Designing a nanobody against a cyanobacterial Hfq-related protein

The target is an Hfq-related domain-containing protein from Cyanophyceae, possibly one domain of a longer chain. The binder is a 118-residue nanobody, numbered sequentially along its chain rather than by an antibody scheme.

Target sequence: MSTELDVKLPSFRQLQTLIQEESEVEIKLITNDLLVGKVRWQDNFCICLLDHYDQPTIVWKQAIVFLKPKP

Starting nanobody: QVQLQESGGGLVQAGGSLRLSCAGSGRTFSRLYLAWFRQAPGKEREFVSSINPSGSLIVYRDSVKGRFTIARDNAANAVYLQMNSLKPEDTAVYYCAAADWETGSIYWGQGTQVTVSS

Computed backbone of the complex, before any changes:
Amino acid sequence: MSTELDVKLPSFRQLQTLIQEESEVEIKLITNDLLVGKVRWQDNFCICLLDHYDQPTIVWKQAIVFLKPKP
Amino acid sequence: QVQLQESGGGLVQAGGSLRLSCAGSGRTFSRLYLAWFRQAPGKEREFVSSINPSGSLIVYRDSVKGRFTIARDNAANAVYLQMNSLKPEDTAVYYCAAADWETGSIYWGQGTQVTVSS
Repeated sequence: MSTELDVKLPSFRQLQTLIQEESEVEIKLITNDLLVGKVRWQDNFCICLLDHYDQPTIVWKQAIVFLKPKP
Repeated sequence: QVQLQESGGGLVQAGGSLRLSCAGSGRTFSRLYLAWFRQAPGKEREFVSSINPSGSLIVYRDSVKGRFTIARDNAANAVYLQMNSLKPEDTAVYYCAAADWETGSIYWGQGTQVTVSS
């Protein structure tokens, strides 16, 4: 049984759309921290989030409570 | 290319402690985002803990918070997981993972078995 996400999954595709649109997102971590930025890329386990200064943070997908596009 | 090798697993009684180590290779280890995952038989690999390059952002899954501590030693190219107050439900193969933000690559170790008897 695979532990990796399939790139054809709806959740993967929806996030890919946000990346392509350069949409800002809010990410809530299981630590209750809130991160804000634009998603630069994703893979099966990680998201690369850029802040307002284009500084990256890798976010492990299983550590995310939610990801929400900002209007 | 990064290679990762876990060690420190074993058999331990409930309430006991183990310290896992993950040795990394490569000149970029200090810039990698590091994590521990675990996988019990018949279950999907699950996130345990993570630490960013500077150590300023540390994450634990709720079920291990307060019992497990992640730490990194960039000079030694290593990441550690101190596991205290172990429970039978912690029984799993533990995997070290590293992510490179620049390339999007994820590297995995081979795993180390942890077995907690009641």

The site spans target strand residues such as W41, P56, I58 and W60 and loop residues such as I30, D43, F45 and Q62. All structures, and the effect of every substitution, come from computer prediction rather than measurement. Each candidate is built on and compared with the baseline, the best design so far. Substitutions are always in the binder.

Q: What do S50D in CDR2 and I106T in CDR3 do?

A: They are predicted to be very harmful. Binder S50 lies against target W60, and I106 against target D43, F45 and C46. The candidate has no reliable placement. Burying a charge beside a tryptophan may be costly, but the two effects cannot be separated.

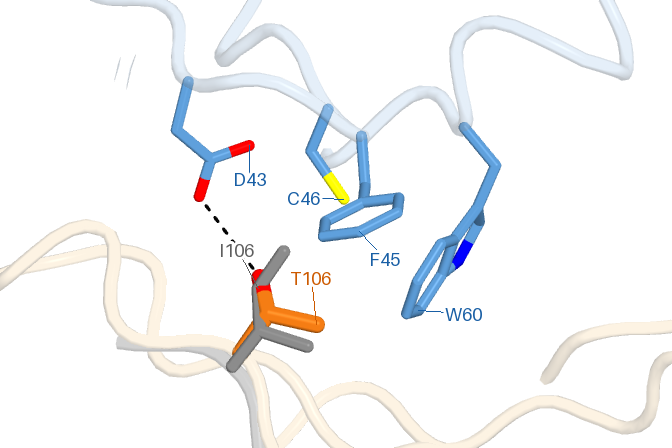
I106T near target D43, F45, C46 and W60, with the old side chain gray, the new one orange and target residues blue. Throughout, dashed lines are the polar contacts of just the one model drawn; a bond that most other predictions lack is treated as absent in the text.

Q: How does Y33V in CDR1 fare with G104L in CDR3?

A: The predicted loss is large, and the binding mode becomes uncertain. Binder Y33 hydrogen-bonds to the backbone of target P56 and rests on T57 and I58, while G104 only grazes target W41 and D43. Valine lacks tyrosine's reach and hydroxyl, a plausible cause.

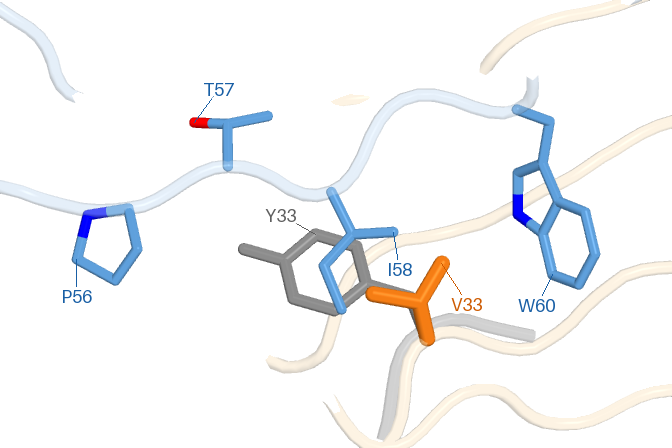
Y33V beside target P56, T57, I58 and W60.

Q: What about L57V in CDR2 with W101F in CDR3?

A: The pair underperforms badly in silico. Binder L57 meets target L29, while W101 covers target P56 and I58 and makes a backbone hydrogen bond to W41. Both side chains shrink, but without a dependable pose the cause stays open.

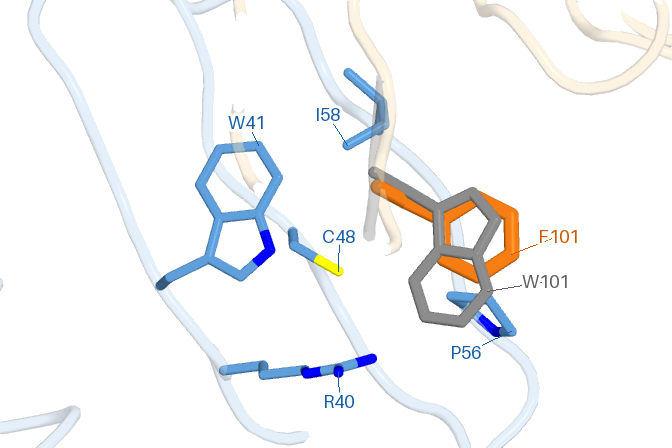
W101F with target R40, W41, C48, P56 and I58.

Q: What follows from S50E in CDR2 and A99G in CDR3?

A: The predicted effect is strongly negative, with no settled pose. Both original residues contact target W60. Glutamate again brings charge to that ring, and glycine removes a methyl group and may loosen the loop. Either could be responsible.

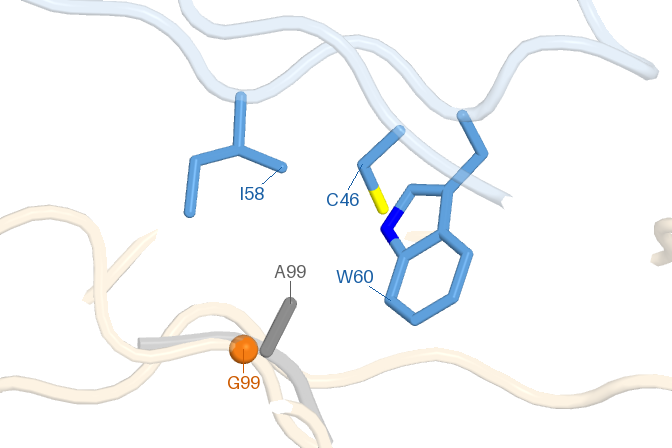
A99G near target C46, I58 and W60.

Q: How do L34M and A35Y, neighbors in CDR1, perform?

A: They are predicted to weaken binding greatly. Binder L34 hardly reaches target W60, whereas A35 sits against it. The candidate cannot be placed reliably, perhaps because tyrosine fills space the target's tryptophan needs.

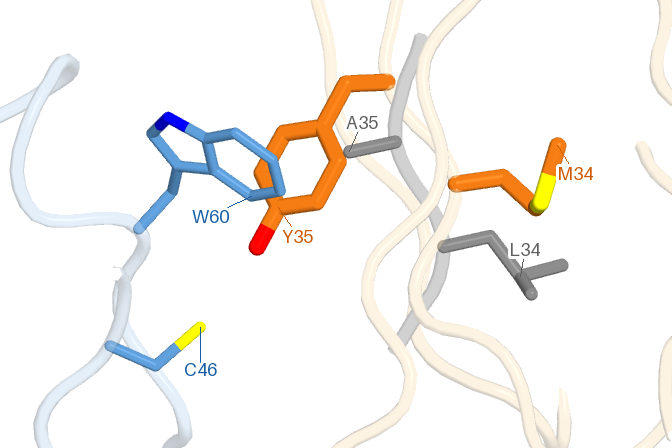
A35Y and L34M near target C46 and W60.

Q: What happens with W101S and I106Y in CDR3?

A: The result is a predicted loss, with an uncertain pose. Serine offers little nonpolar surface to target P56 and I58, and tyrosine may crowd target D43, F45 and C46, where isoleucine fits.

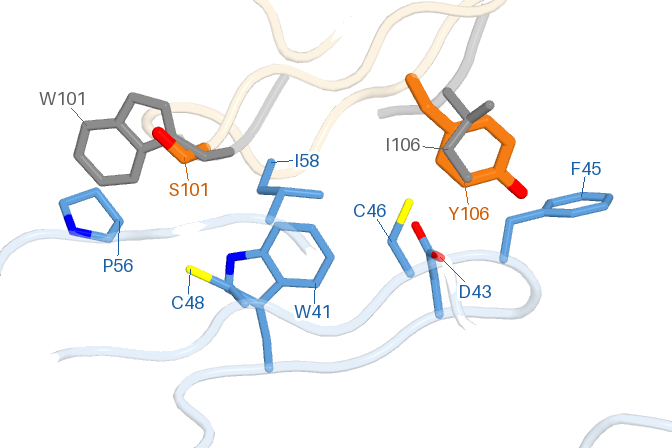
W101S and I106Y among target W41, D43, F45, C46, P56 and I58.

Q: What is the effect of Y33L and L34I in CDR1?

A: It is predicted to be very harmful, and no trustworthy pose emerges. Leucine cannot make the hydrogen bond from binder Y33 to target P56. That seems a likelier cause than changing L34, which only brushes target W60.

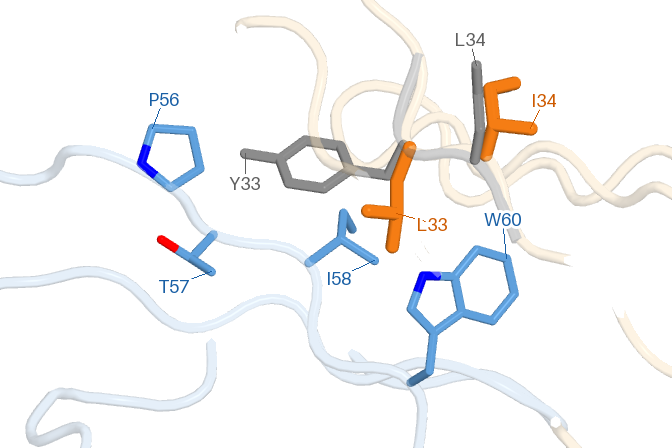
Y33L and L34I, laid onto the baseline's pose, near target P56, T57, I58 and W60.

Q: How does W101P fare with I106T in CDR3?

A: The predicted gain is large, and this becomes the baseline. Proline keeps tryptophan's contacts with target P56 and I58, though the backbone hydrogen bond to W41 goes. Threonine trades isoleucine's packing for a hydrogen bond to target D43. A stiffer loop and a hydroxyl facing an acid could both help. I106T evidently can be accommodated, which casts suspicion on S50D in the first candidate.

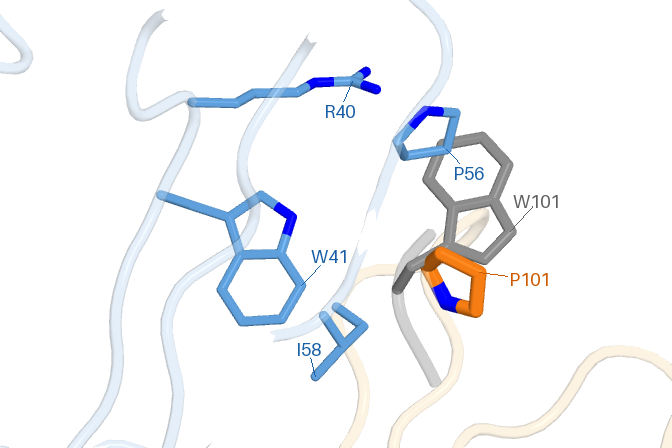
W101P with target R40, W41, P56 and I58.

Q: What do A98P and T106S in CDR3 do?

A: They are predicted to be harmless but no better, so the baseline stays. Binder position 98 remains marginal to target W60, and serine loses the hydrogen bond to target D43. New links may compensate: binder P101 and S105 make backbone hydrogen bonds to target W41 and D43 respectively, and binder E102 forms a salt bridge with target R40.

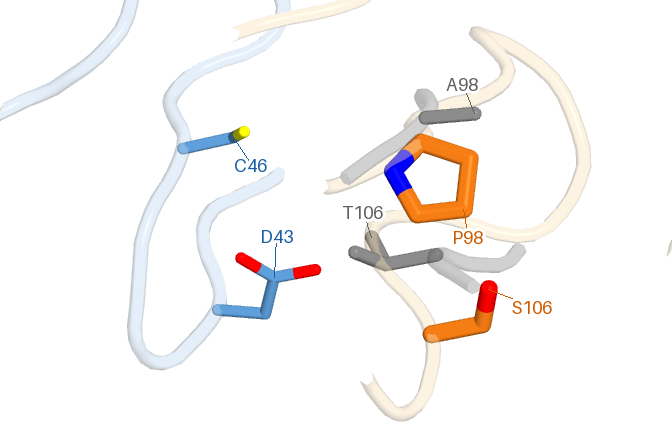
T106S and A98P near target D43 and C46.

Q: What about L34M in CDR1 with G104P in CDR3?

A: The pair is predicted to be helpful and is carried forward. Methionine stays peripheral to target W60, but proline rests on target W41, which glycine only grazed. Binder P101 gains a backbone hydrogen bond to W41, and T106 adds one to target D43 along with contact to W60. Proline may hold the loop in a fitting shape, though its share is not isolated.

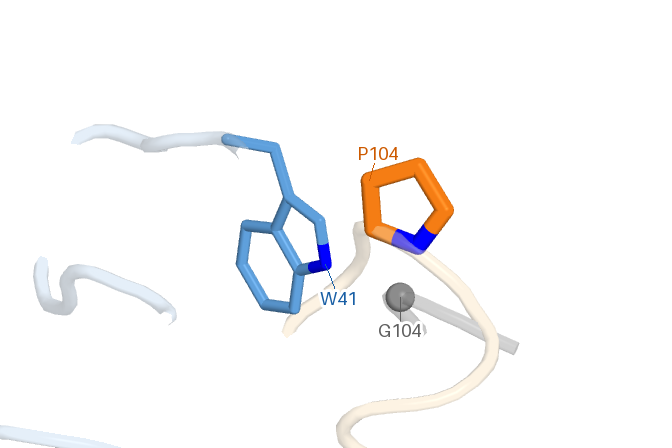
G104P beside target W41.

Q: How do Y33R in CDR1 and T106N in CDR3 perform?

A: They underperform heavily in silico, with no reliable placement. Arginine replaces the ring lying on target T57 and I58 with a flexible, charged chain. Asparagine replaces the threonine linking target D43 and W60. Either may disturb the fit.

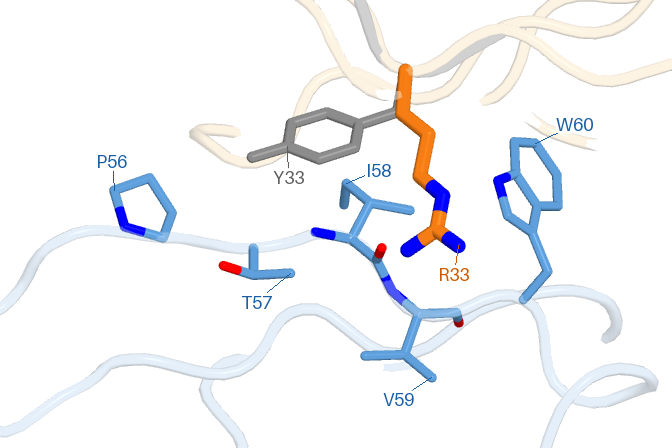
Y33R, laid onto the baseline's pose, near target P56, T57, I58 and W60.

Q: What follows from I58T in CDR2 and P104G in CDR3?

A: A large loss is predicted. Binder position 58 only skims target T31 before and after. Glycine gives up the packing against target W41, and the backbone hydrogen bonds from binder P101 and T106 disappear, as does T106's contact with target W60. This reversal supports the idea that P104 organizes the loop.

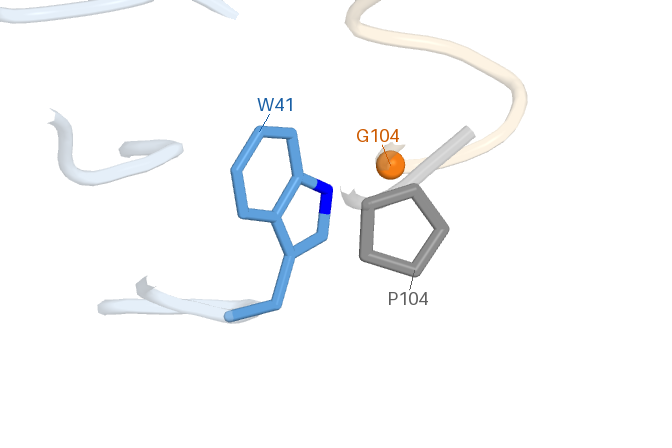
P104G beside target W41.

Q: What happens with Y33V and A35F in CDR1?

A: The predicted effect is strongly negative, and the pose is unresolved. Valine cannot supply the hydrogen bond to target P56, and phenylalanine probably crowds target W60, where alanine fits.

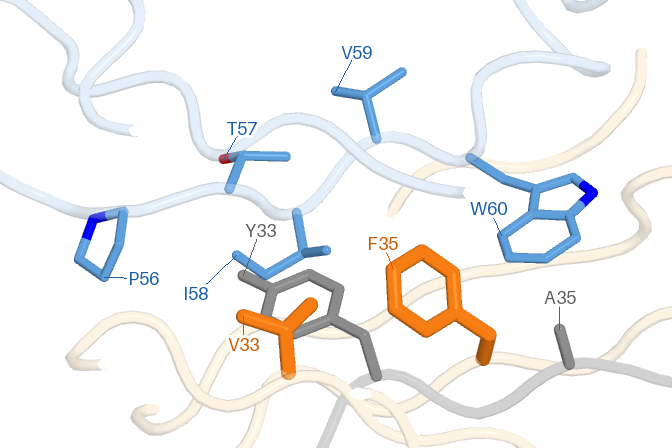
Y33V and A35F near target P56, T57, I58 and W60.

Q: What is the effect of V59Q in CDR2 and D100L in CDR3?

A: They are predicted to strengthen binding and join the baseline. Glutamine keeps valine's contacts with target I30 and T31, and its longer, polar side chain adds a hydrogen bond to the backbone of target A63. Leucine removes a charge near target W41 but only brushes W41 and I58. Binder R45 loses a contact with target M1. The new bond is the most visible explanation, though either substitution may contribute.

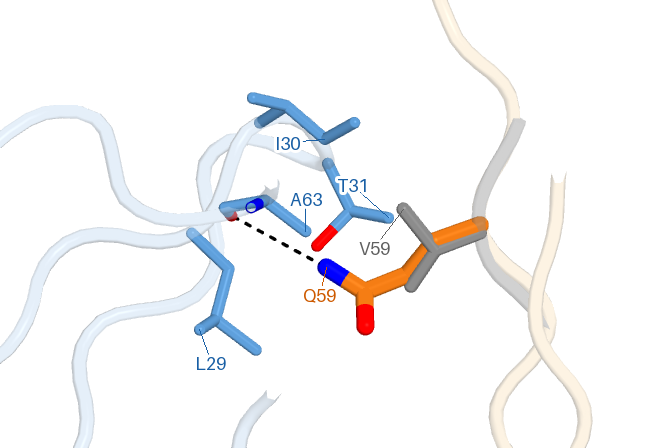
V59Q with target L29, I30, T31 and A63.

Q: How do T103I and T106N in CDR3 fare?

A: The pair is predicted to be harmful. Binder position 103 stays at the fringe of target W41. Asparagine keeps a hydrogen bond to target D43 and touches F45, but loses the backbone bond to D43 and the contact with W60. Those losses may outweigh a contact gained between binder L57 and target L29.

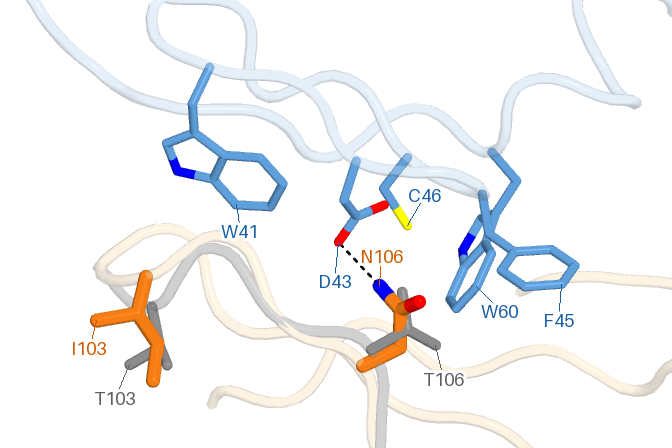
T106N and T103I near target W41, D43, F45, C46 and W60.

Q: What do P101Y and P104G in CDR3 do?

A: They are predicted to weaken binding sharply. Tyrosine keeps the backbone hydrogen bond to target W41 and the contact with P56, but exchanges target I58 for C48. Glycine only grazes target W41 and D43. Binder L57 gains contact with target L29, yet removing both prolines probably leaves the loop too flexible.

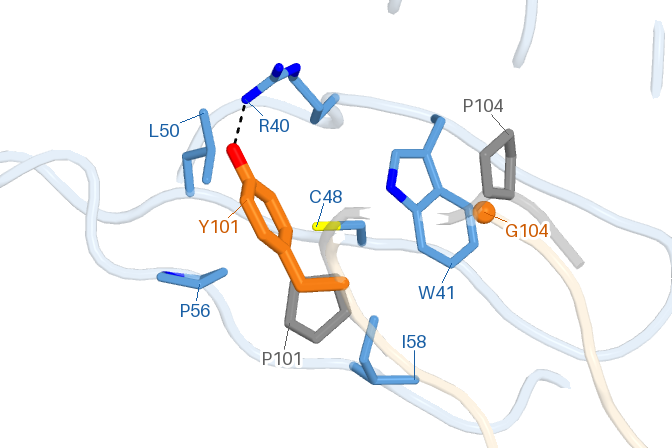
P101Y and P104G among target R40, W41, C48, P56 and I58.

Q: What about Y33L in CDR1 with T106N in CDR3?

A: The predicted loss is large, and the binding mode is uncertain. T106N retained a pose when paired with T103I, so losing tyrosine's hold on target P56, T57 and I58 is the likelier reason.

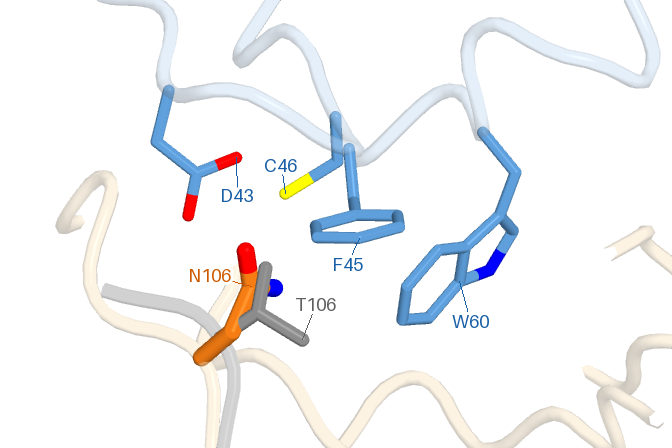
T106N, laid onto the baseline's pose, near target D43, F45, C46 and W60.

Q: How does Y33L in CDR1 perform with A97S in CDR3?

A: It underperforms severely in silico, and the nanobody adopts a different pose. Leucine meets target D51 and Y53 instead of P56, T57 and I58. Serine leaves target W60 to lie against and hydrogen-bond with Y53. New hydrogen bonds need not make up for abandoned contacts.

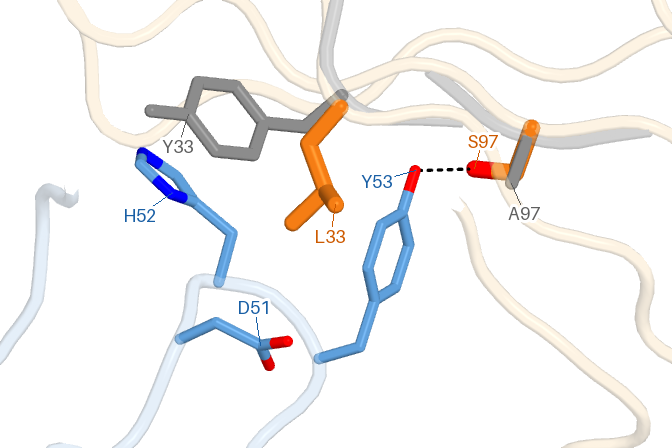
Y33L and A97S near target D51, H52 and Y53, with the baseline laid onto the candidate's pose.

Q: What follows from L100F and T106S in CDR3?

A: The predicted effect is neutral, so the baseline stays. Phenylalanine, like leucine, only skims target W41 and I58. Serine keeps both hydrogen bonds to target D43 but loses contact with W60, suggesting that threonine's methyl group is dispensable here.

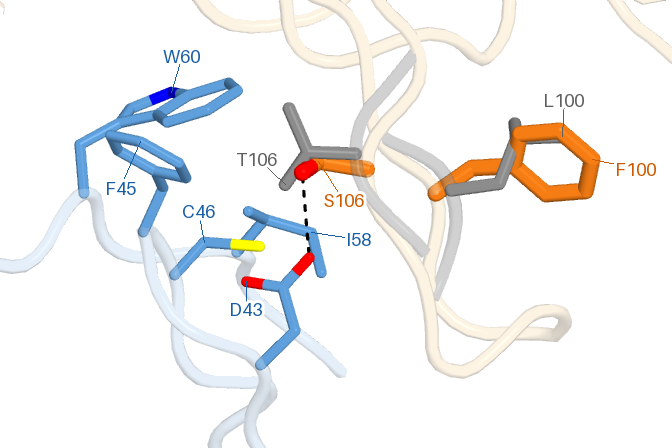
T106S and L100F near target D43, F45, C46, I58 and W60.

The best design carries L34M, V59Q, D100L, W101P, G104P and I106T. It far outperforms the start in silico, and its interface is predicted with confidence.

Final nanobody: QVQLQESGGGLVQAGGSLRLSCAGSGRTFSRLYMAWFRQAPGKEREFVSSINPSGSLIQYRDSVKGRFTIARDNAANAVYLQMNSLKPEDTAVYYCAAALPETPSTYWGQGTQVTVSS

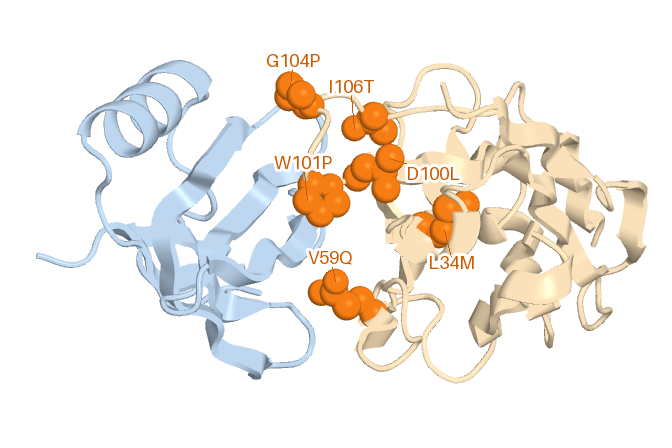
The whole final complex, with the target pale blue, the binder pale orange and side chains that differ from the start as orange spheres.

The predictions favor a snug pocket for target W60, lined by small binder residues A35, S50, A97 and A99 and framework aromatics F37 and F47. Binder F37 and W108 cover target F45, while R45 and F47 make backbone hydrogen bonds to target Q62. They also favor binder Y33 against target P56, T57 and I58, and Q59 reaching the backbone of target A63. In CDR3, they favor prolines at 101 and 104 along target W41, and a small hydroxyl side chain at 106 facing target D43.

Because substitutions come in pairs, individual blame is an inference. Still, the predictions argue against replacing Y33, placing an aromatic at 35 or an acid at 50, returning 104 to glycine, or using asparagine at 106.